Editing a minibinder against a HEAT repeat protein

The target was a HEAT repeat domain-containing protein from Cyclobacteriaceae.

Target sequence: ALGKMKDPAMLDNFRRIYEADESYLVKAQALIAIGENGNQSQLRFLTEASKVRSPRNTLKIAAERAMELIRNPNP

Starting binder: SESEREDLEKLVASLSKLAKKVPKNSKSRKRLDSLIKRARKILKDHGDSKEGLSEILKIASEIIRILAAA

This is the structural model for those sequences.
Amino acid sequence: ALGKMKDPAMLDNFRRIYEADESYLVKAQALIAIGENGNQSQLRFLTEASKVRSPRNTLKIAAERAMELIRNPNP
Amino acid sequence: SESEREDLEKLVASLSKLAKKVPKNSKSRKRLDSLIKRARKILKDHGDSKEGLSEILKIASEIIRILAAA
């Protein structure tokens, strides 16, 4: 059977939502979506997102949670 | 809290704006409209409770997944 690449376009689209939207809350939800649907290939991107200044550390918290989801996918 | 409720109201409003870019006749748009309606009802009925706010965040996550697939 062919490998199913069900999510490569989705991961790109999550990143596009993160990059384009002005709302830190929408950006945070996009980061969480990357954590829920991504893999170790997104860890570098998420690390950089965790450094972005945001109100109440909104992006840092979301990025760190997303990285935890990738590192521990079935807690 | 009042601050968390206000943030979630802004989040839902922002997601509604994104949803309007999805074609009106599509299955994705129908699902988005339904989820947004449900999130707004929870804000109205349970917006002061931790359980209500948590449910809205779960709905927001599903909305993002649909937007990414659309």
């Amino acid at each position: 059977a062919l490998g199913k690449m069900k999510d490569p376009a989705m991961l790109d689209n999550f990143r596009r939502i993160y990059e384009a939207d002005e709302s830190y809350l929408v950006k945070a939800q996009a980061l969480i979506a990357i954590g829920e649907n991504g893999n170790q290939s997104q860890l570098r991107f998420l690390t950089e997102a965790s450094k972005v200044r945001s109100p109440r550390n909104t992006l840092k918290i979301a990025a760190e949670r997303a990285m935890e989801l990738i590192r521990n996918p079935n807690p | 809290s009042e601050s968390e409720r206000e943030d979630l109201e802004k989040l839902v409003a922002s997601l509604s704006k994104l949803a309007k870019k999805v074609p009106k006749n599509s299955k994705s748009r129908k699902r988005l409209d339904s989820l947004i309606k449900r999130a707004r009802k929870i804000l109205k009925d349970h917006g002061d409770s931790k359980e209500g706010l948590s449910e809205i965040l779960k709905i927001a996550s599903e909305i993002i997944r649909i937007l990414a697939a659309a």

Every structure and binding outcome here was computed, and none was measured in an experiment.

The first mutant changed the binder's L to V at position 15, where the leucine in helix 1 rested against the target's V26. My read on the prediction: probably a large loss in affinity. No reliable pose emerged, perhaps because the shorter valine fell short of its hydrophobic partner.

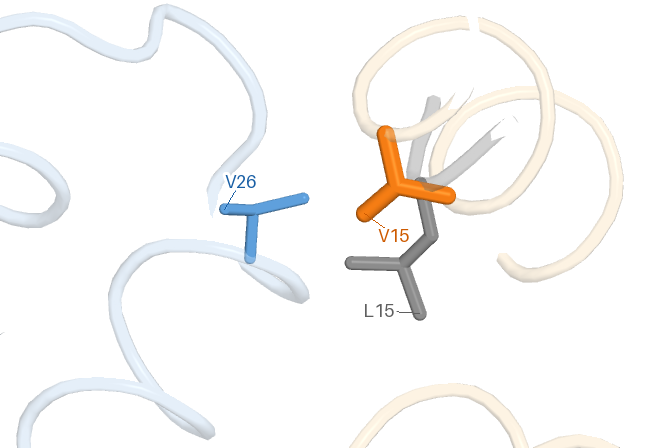
L to V at position 15 near target V26, with the old side chain gray, the new one orange and the target blue. Throughout, dashed lines are the polar contacts of just the one model drawn; some don't hold up in repeat predictions, and the text doesn't count them.

Next came I to V at position 64, in helix 3, where isoleucine lay against target F14 and Q29. The call: predicted binding was sharply down. The model could not place the binder with confidence, suggesting that this version of the interface had little packing to spare.

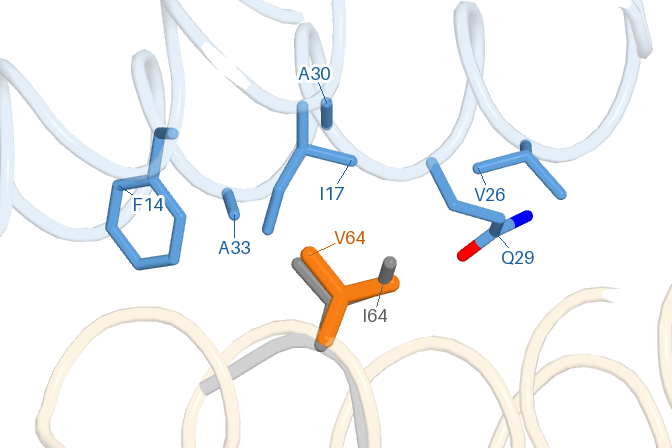
I to V at position 64, near target F14 and Q29.

One mutant paired L to E at position 11 with A to V at position 68. The leucine touched target L25, V26 and Q29; the alanine sat against target N13 and F14, its backbone hydrogen bonding to N13. The pair probably left the binder holding far less tightly in the model, with no dependable pose. Either a charge among greasy side chains or crowding at 68 could have been responsible.

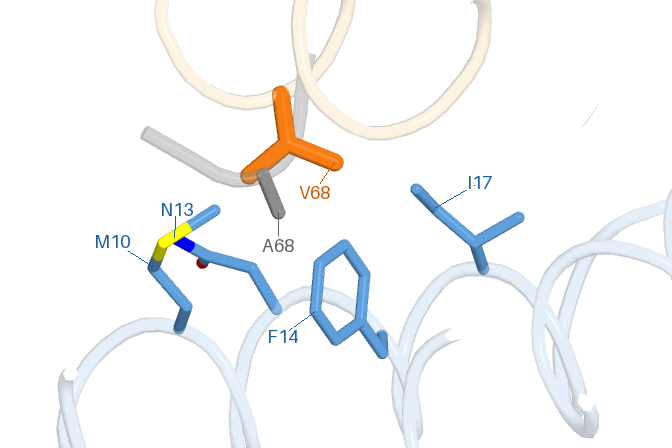
A to V at position 68, near target N13 and F14.

Another combined L to F at position 57 with S to A at position 61. The leucine grazed target Q29, and the serine hydrogen bonded to it. My read was a loss in predicted affinity. The pose became uncertain, and the added bulk could not be separated from the missing hydroxyl as a cause.

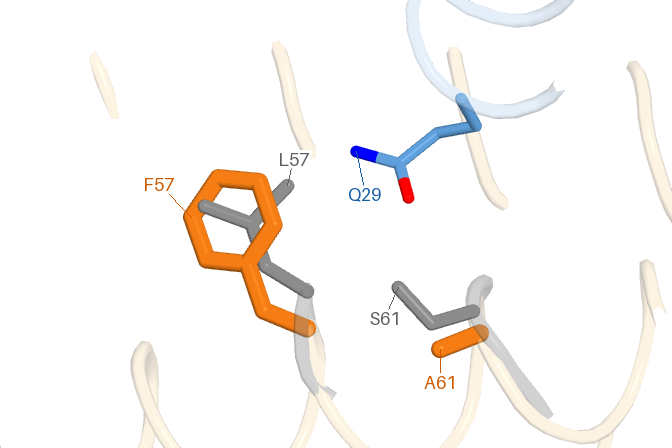
L to F at position 57 and S to A at position 61, near target Q29.

S to H at position 14 replaced a serine that brushed target S23 and V26. Here the call was that modelled binding went down. No convincing pose formed, possibly because a ring needed more room than this spot offered.

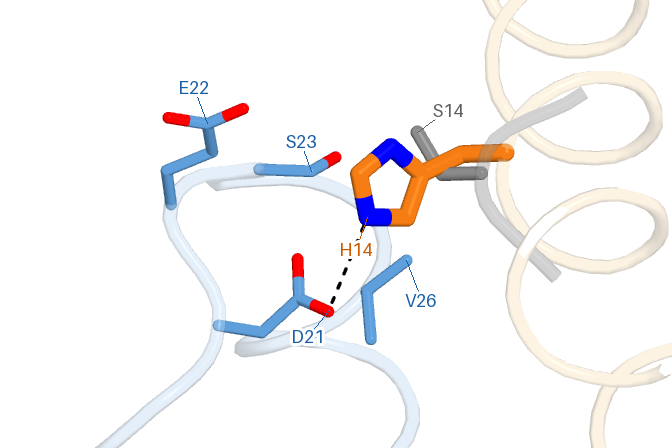
S to H at position 14, near target E22, S23 and V26.

L to I at position 11 came with A to T at position 68, altering the residues against target L25, V26 and Q29 and against target N13 and F14. Predicted binding was probably much weaker, with no trustworthy pose. Both replacements branch close to the backbone, which suits helices less well, though either might have done the damage.

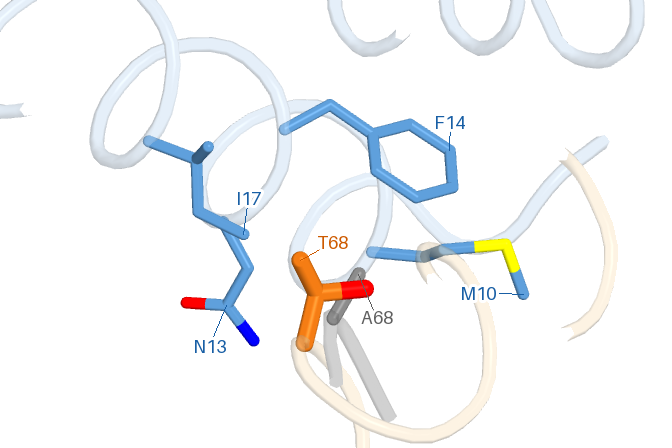
A to T at position 68, near target N13 and F14.

D to S at position 7 replaced an aspartate that touched target L25 and formed a salt bridge with target R56. I read the result as a loss in computed affinity. The binder adopted a different pose, with the serine hydrogen bonding to target N13 and the backbone of target A9. The salt bridge may have helped fix the original orientation.

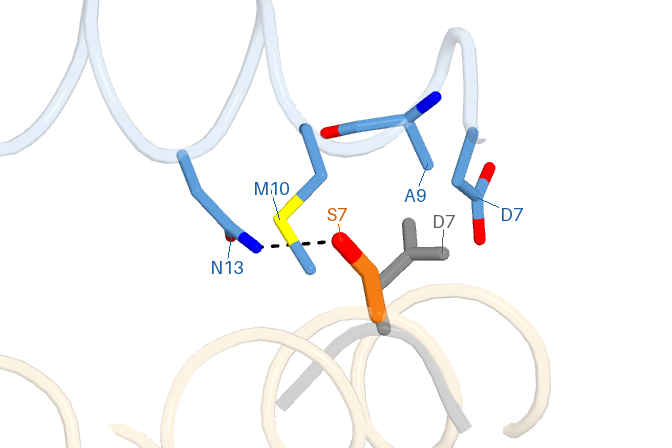
D to S at position 7, near target A9 and N13, with the old binder laid onto the new pose.

S to E at position 3 changed a residue with no consistent target contact. The call: predicted binding was up, and this became the running best. The glutamate formed a salt bridge with target R56, plausibly reinforcing the one from binder D7. Elsewhere, binder A69 met target M10, while binder S61 lost its hydrogen bond to target Q29.

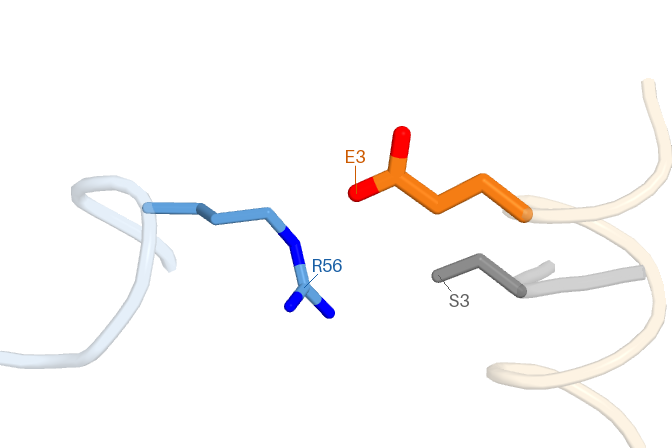
S to E at position 3, near target R56.

On that design, S to G at position 14 was paired with R to Y at position 65. The serine skimmed target S23 and V26, and the arginine now lay against target M5. The mutant probably bound more tightly in the model, and both edits were carried forward. The tyrosine packed against target M5, F14, A33 and N37 and hydrogen bonded to E36 and N37, as suits a ring with a polar tip. Glycine made little contact but may have let helix 1 settle closer, since binder L15 and L18 picked up target V26 and E22. Neither edit was tried alone.

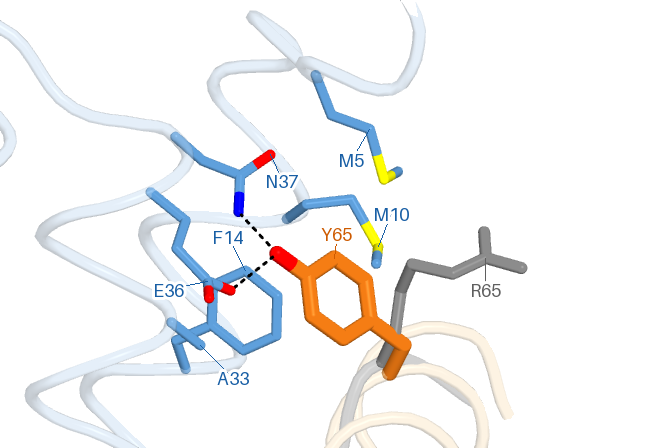
R to Y at position 65, near target F14, A33, E36 and N37.

Then came I to Y at position 64 with A to M at position 68. The isoleucine touched target F14 and Q29, and the alanine touched target M10, N13 and F14. My read on this prediction was a large loss in affinity. No reliable pose remained; two larger side chains may have overfilled the space around target F14.

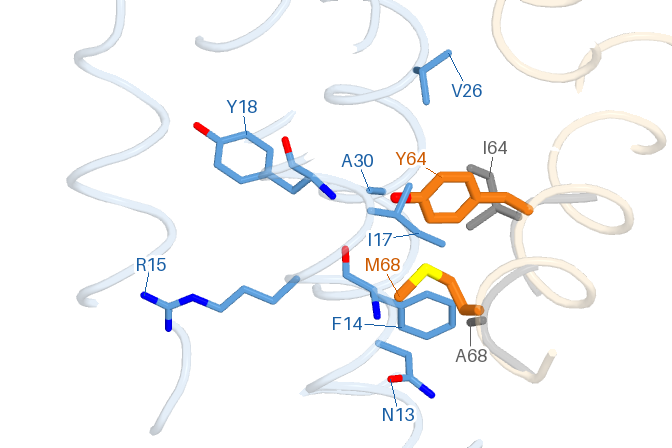
I to Y at position 64 and A to M at position 68, near target F14 and I17, with the mutant laid onto the earlier pose.

Y to M at position 65 was joined by A to F at position 69, replacing the tyrosine with its many contacts and an alanine against target M10. The call was that computed binding fell steeply. Methionine kept only target F14, phenylalanine still touched target M10, and binder A68 lost M10. The tyrosine's vanished contacts were a plausible cause, though the second edit may have contributed.

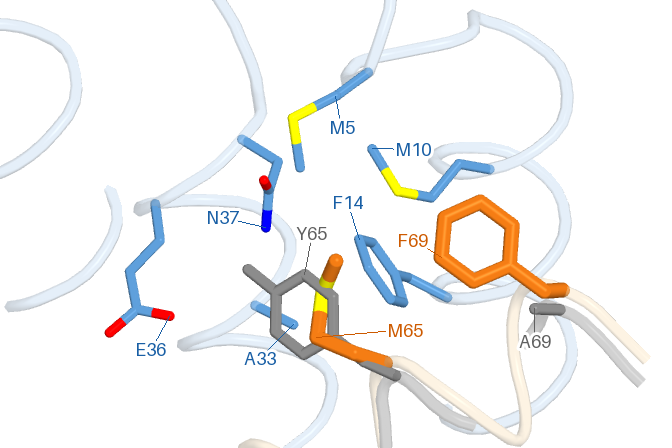
Y to M at position 65 and A to F at position 69, near target M10, F14 and N37.

The next mutant had L to F at position 11, beside target L25, V26 and Q29, and I to K at position 64, beside target F14 and Q29. It probably bound far less tightly by prediction, and its placement was uncertain. An oversized ring, a buried charge or both could explain that.

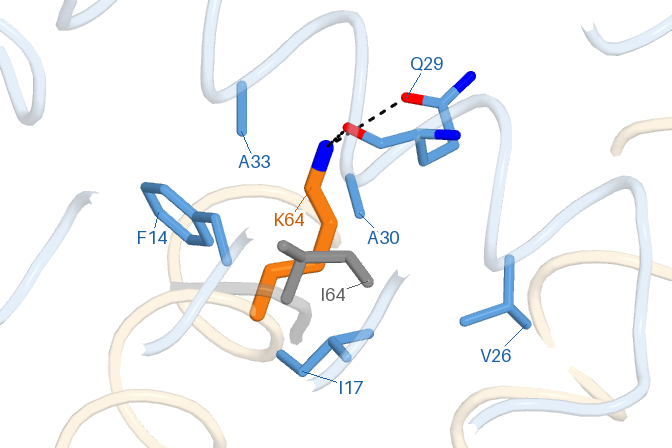
I to K at position 64, near target F14 and Q29.

A to F at position 68 changed only the alanine tucked against target M10, N13 and F14. My read: a large drop in predicted affinity, with no credible pose. With the backbone close enough to hydrogen bond to target N13, there was likely little room, which fit every larger residue tried here.

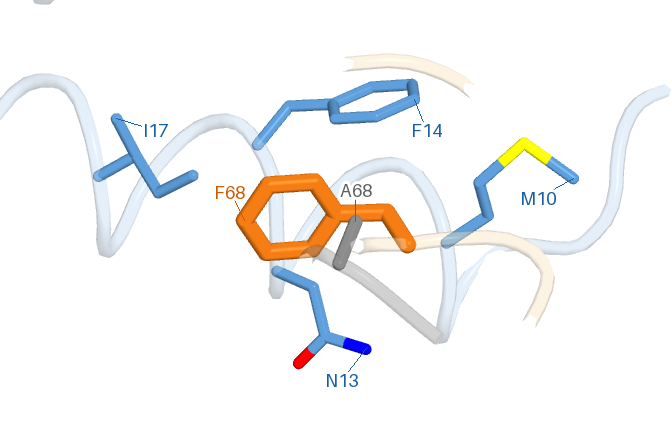
A to F at position 68, near target M10, N13 and F14.

Y to K at position 65 replaced the ring that reached target M5, F14, A33, E36 and N37. The call: modelled binding was far down. Lysine kept only target F14, and binder A69 lost target M10. As with methionine, a flexible chain apparently could not replace the tyrosine's flat surface and hydrogen bonds.

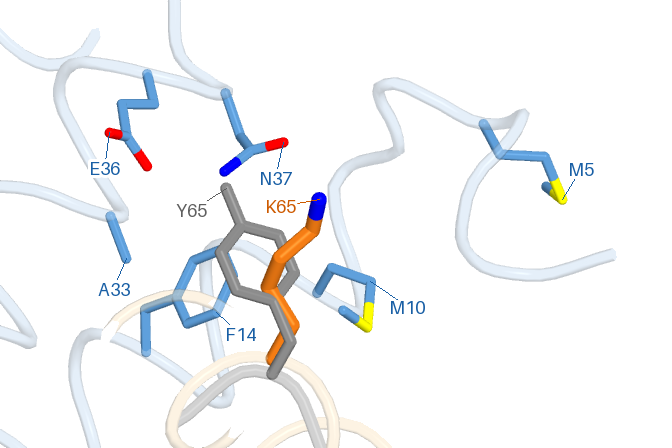
Y to K at position 65, near target F14, E36 and N37.

L to V at position 11 shortened the side chain lying on target L25, V26 and Q29. This probably weakened predicted binding. Valine kept L25 and V26 but missed Q29, while binder Y65 and A69 lost packing against target N37 and M10. Leucine's reach seemed to help seat both helices.

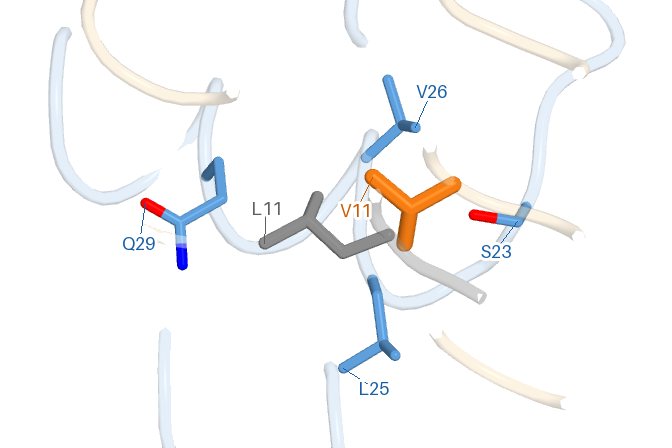
L to V at position 11, near target L25, V26 and Q29.

K to E at position 10 swapped the charge of a residue that just grazed target L25. My read was a gain in computed affinity, making this the running best. The glutamate packed against target S23 and L25. It made no salt bridge, so a closer fit may have mattered, perhaps along with less positive charge on the helix facing target R56.

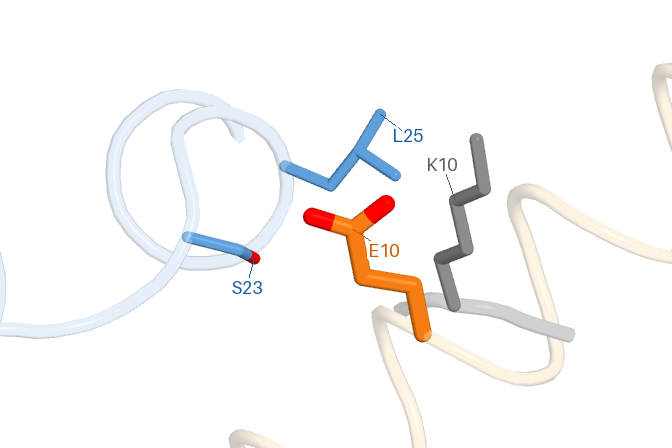
K to E at position 10, near target S23 and L25.

I to V at position 64 was tried again on this design, where isoleucine still touched target F14 and Q29. The call: predicted binding was flat, and the isoleucine stayed. Valine lost Q29 but kept F14. The contacts gained since the start may have cushioned an edit that had earlier been so costly.

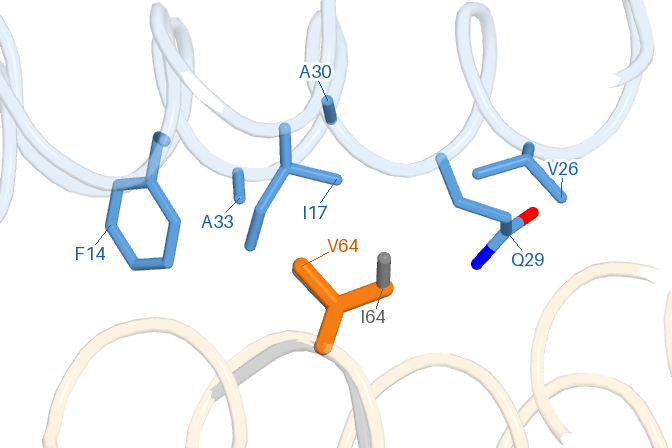
I to V at position 64, near target F14 and Q29.

A to D at position 13 altered a residue with no lasting target contact. The modelled binder probably held about as tightly, and the edit was not kept. Aspartate found no steady partner either, consistent with a position outside the interface.

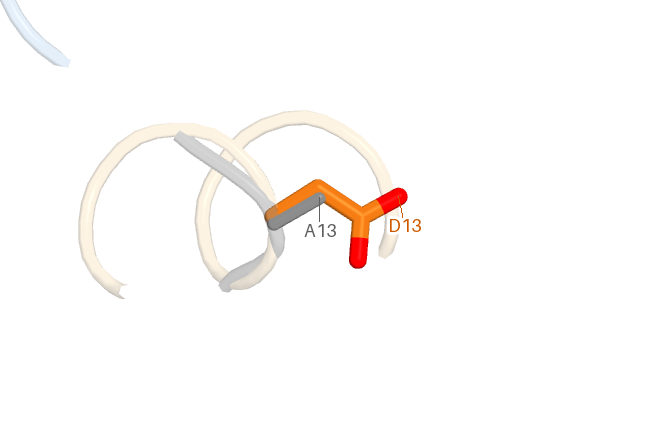
A to D at position 13, with no target residue close enough to draw.

D to K at position 7 came with E to Q at position 10. The aspartate touched target L25 and paired with target R56, and the glutamate lay against target S23 and L25. My read was a large loss in predicted affinity. Lysine kept L25 but lost the salt bridge, glutamine only brushed L25, and binder A69 lost target M10. Removing two negative charges and adding a positive one likely suited target R56 poorly, though neither edit was isolated.

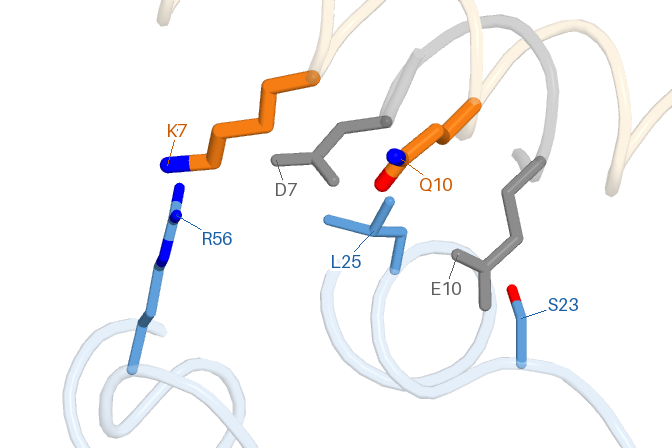
D to K at position 7 and E to Q at position 10, near target S23, L25 and R56.

The overall best carried S to E at position 3, K to E at position 10, S to G at position 14 and R to Y at position 65. It had a confident modelled interface and was predicted to bind far better than the start.

Final binder: SEEEREDLEELVAGLSKLAKKVPKNSKSRKRLDSLIKRARKILKDHGDSKEGLSEILKIASEIIYILAAA

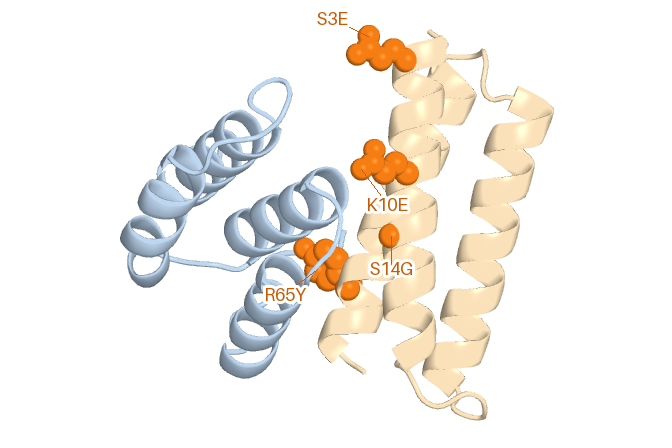
The final complex, with the target pale blue, the binder pale orange and the changed side chains as orange spheres.

On the binder's helix 1, the predictions favored acidic residues at 3 and 7 for target R56, glutamate at 10 against target S23 and L25, and leucines at 11 and 15 on the hydrophobic patch around target V26. A small residue appeared to suit position 14. Binder K17 and L18 also met target E22, though neither was varied.

On helix 3, they favored isoleucine at 64 against target F14, with valine tolerated only in the improved design. Position 65 did best with tyrosine, packing on target F14 and A33 and hydrogen bonding to E36 and N37, and position 68 with alanine, close against target N13. The changes to avoid, by these predictions, were shortening the leucines, giving up the acid at 7, replacing the tyrosine with a flexible chain and enlarging position 68.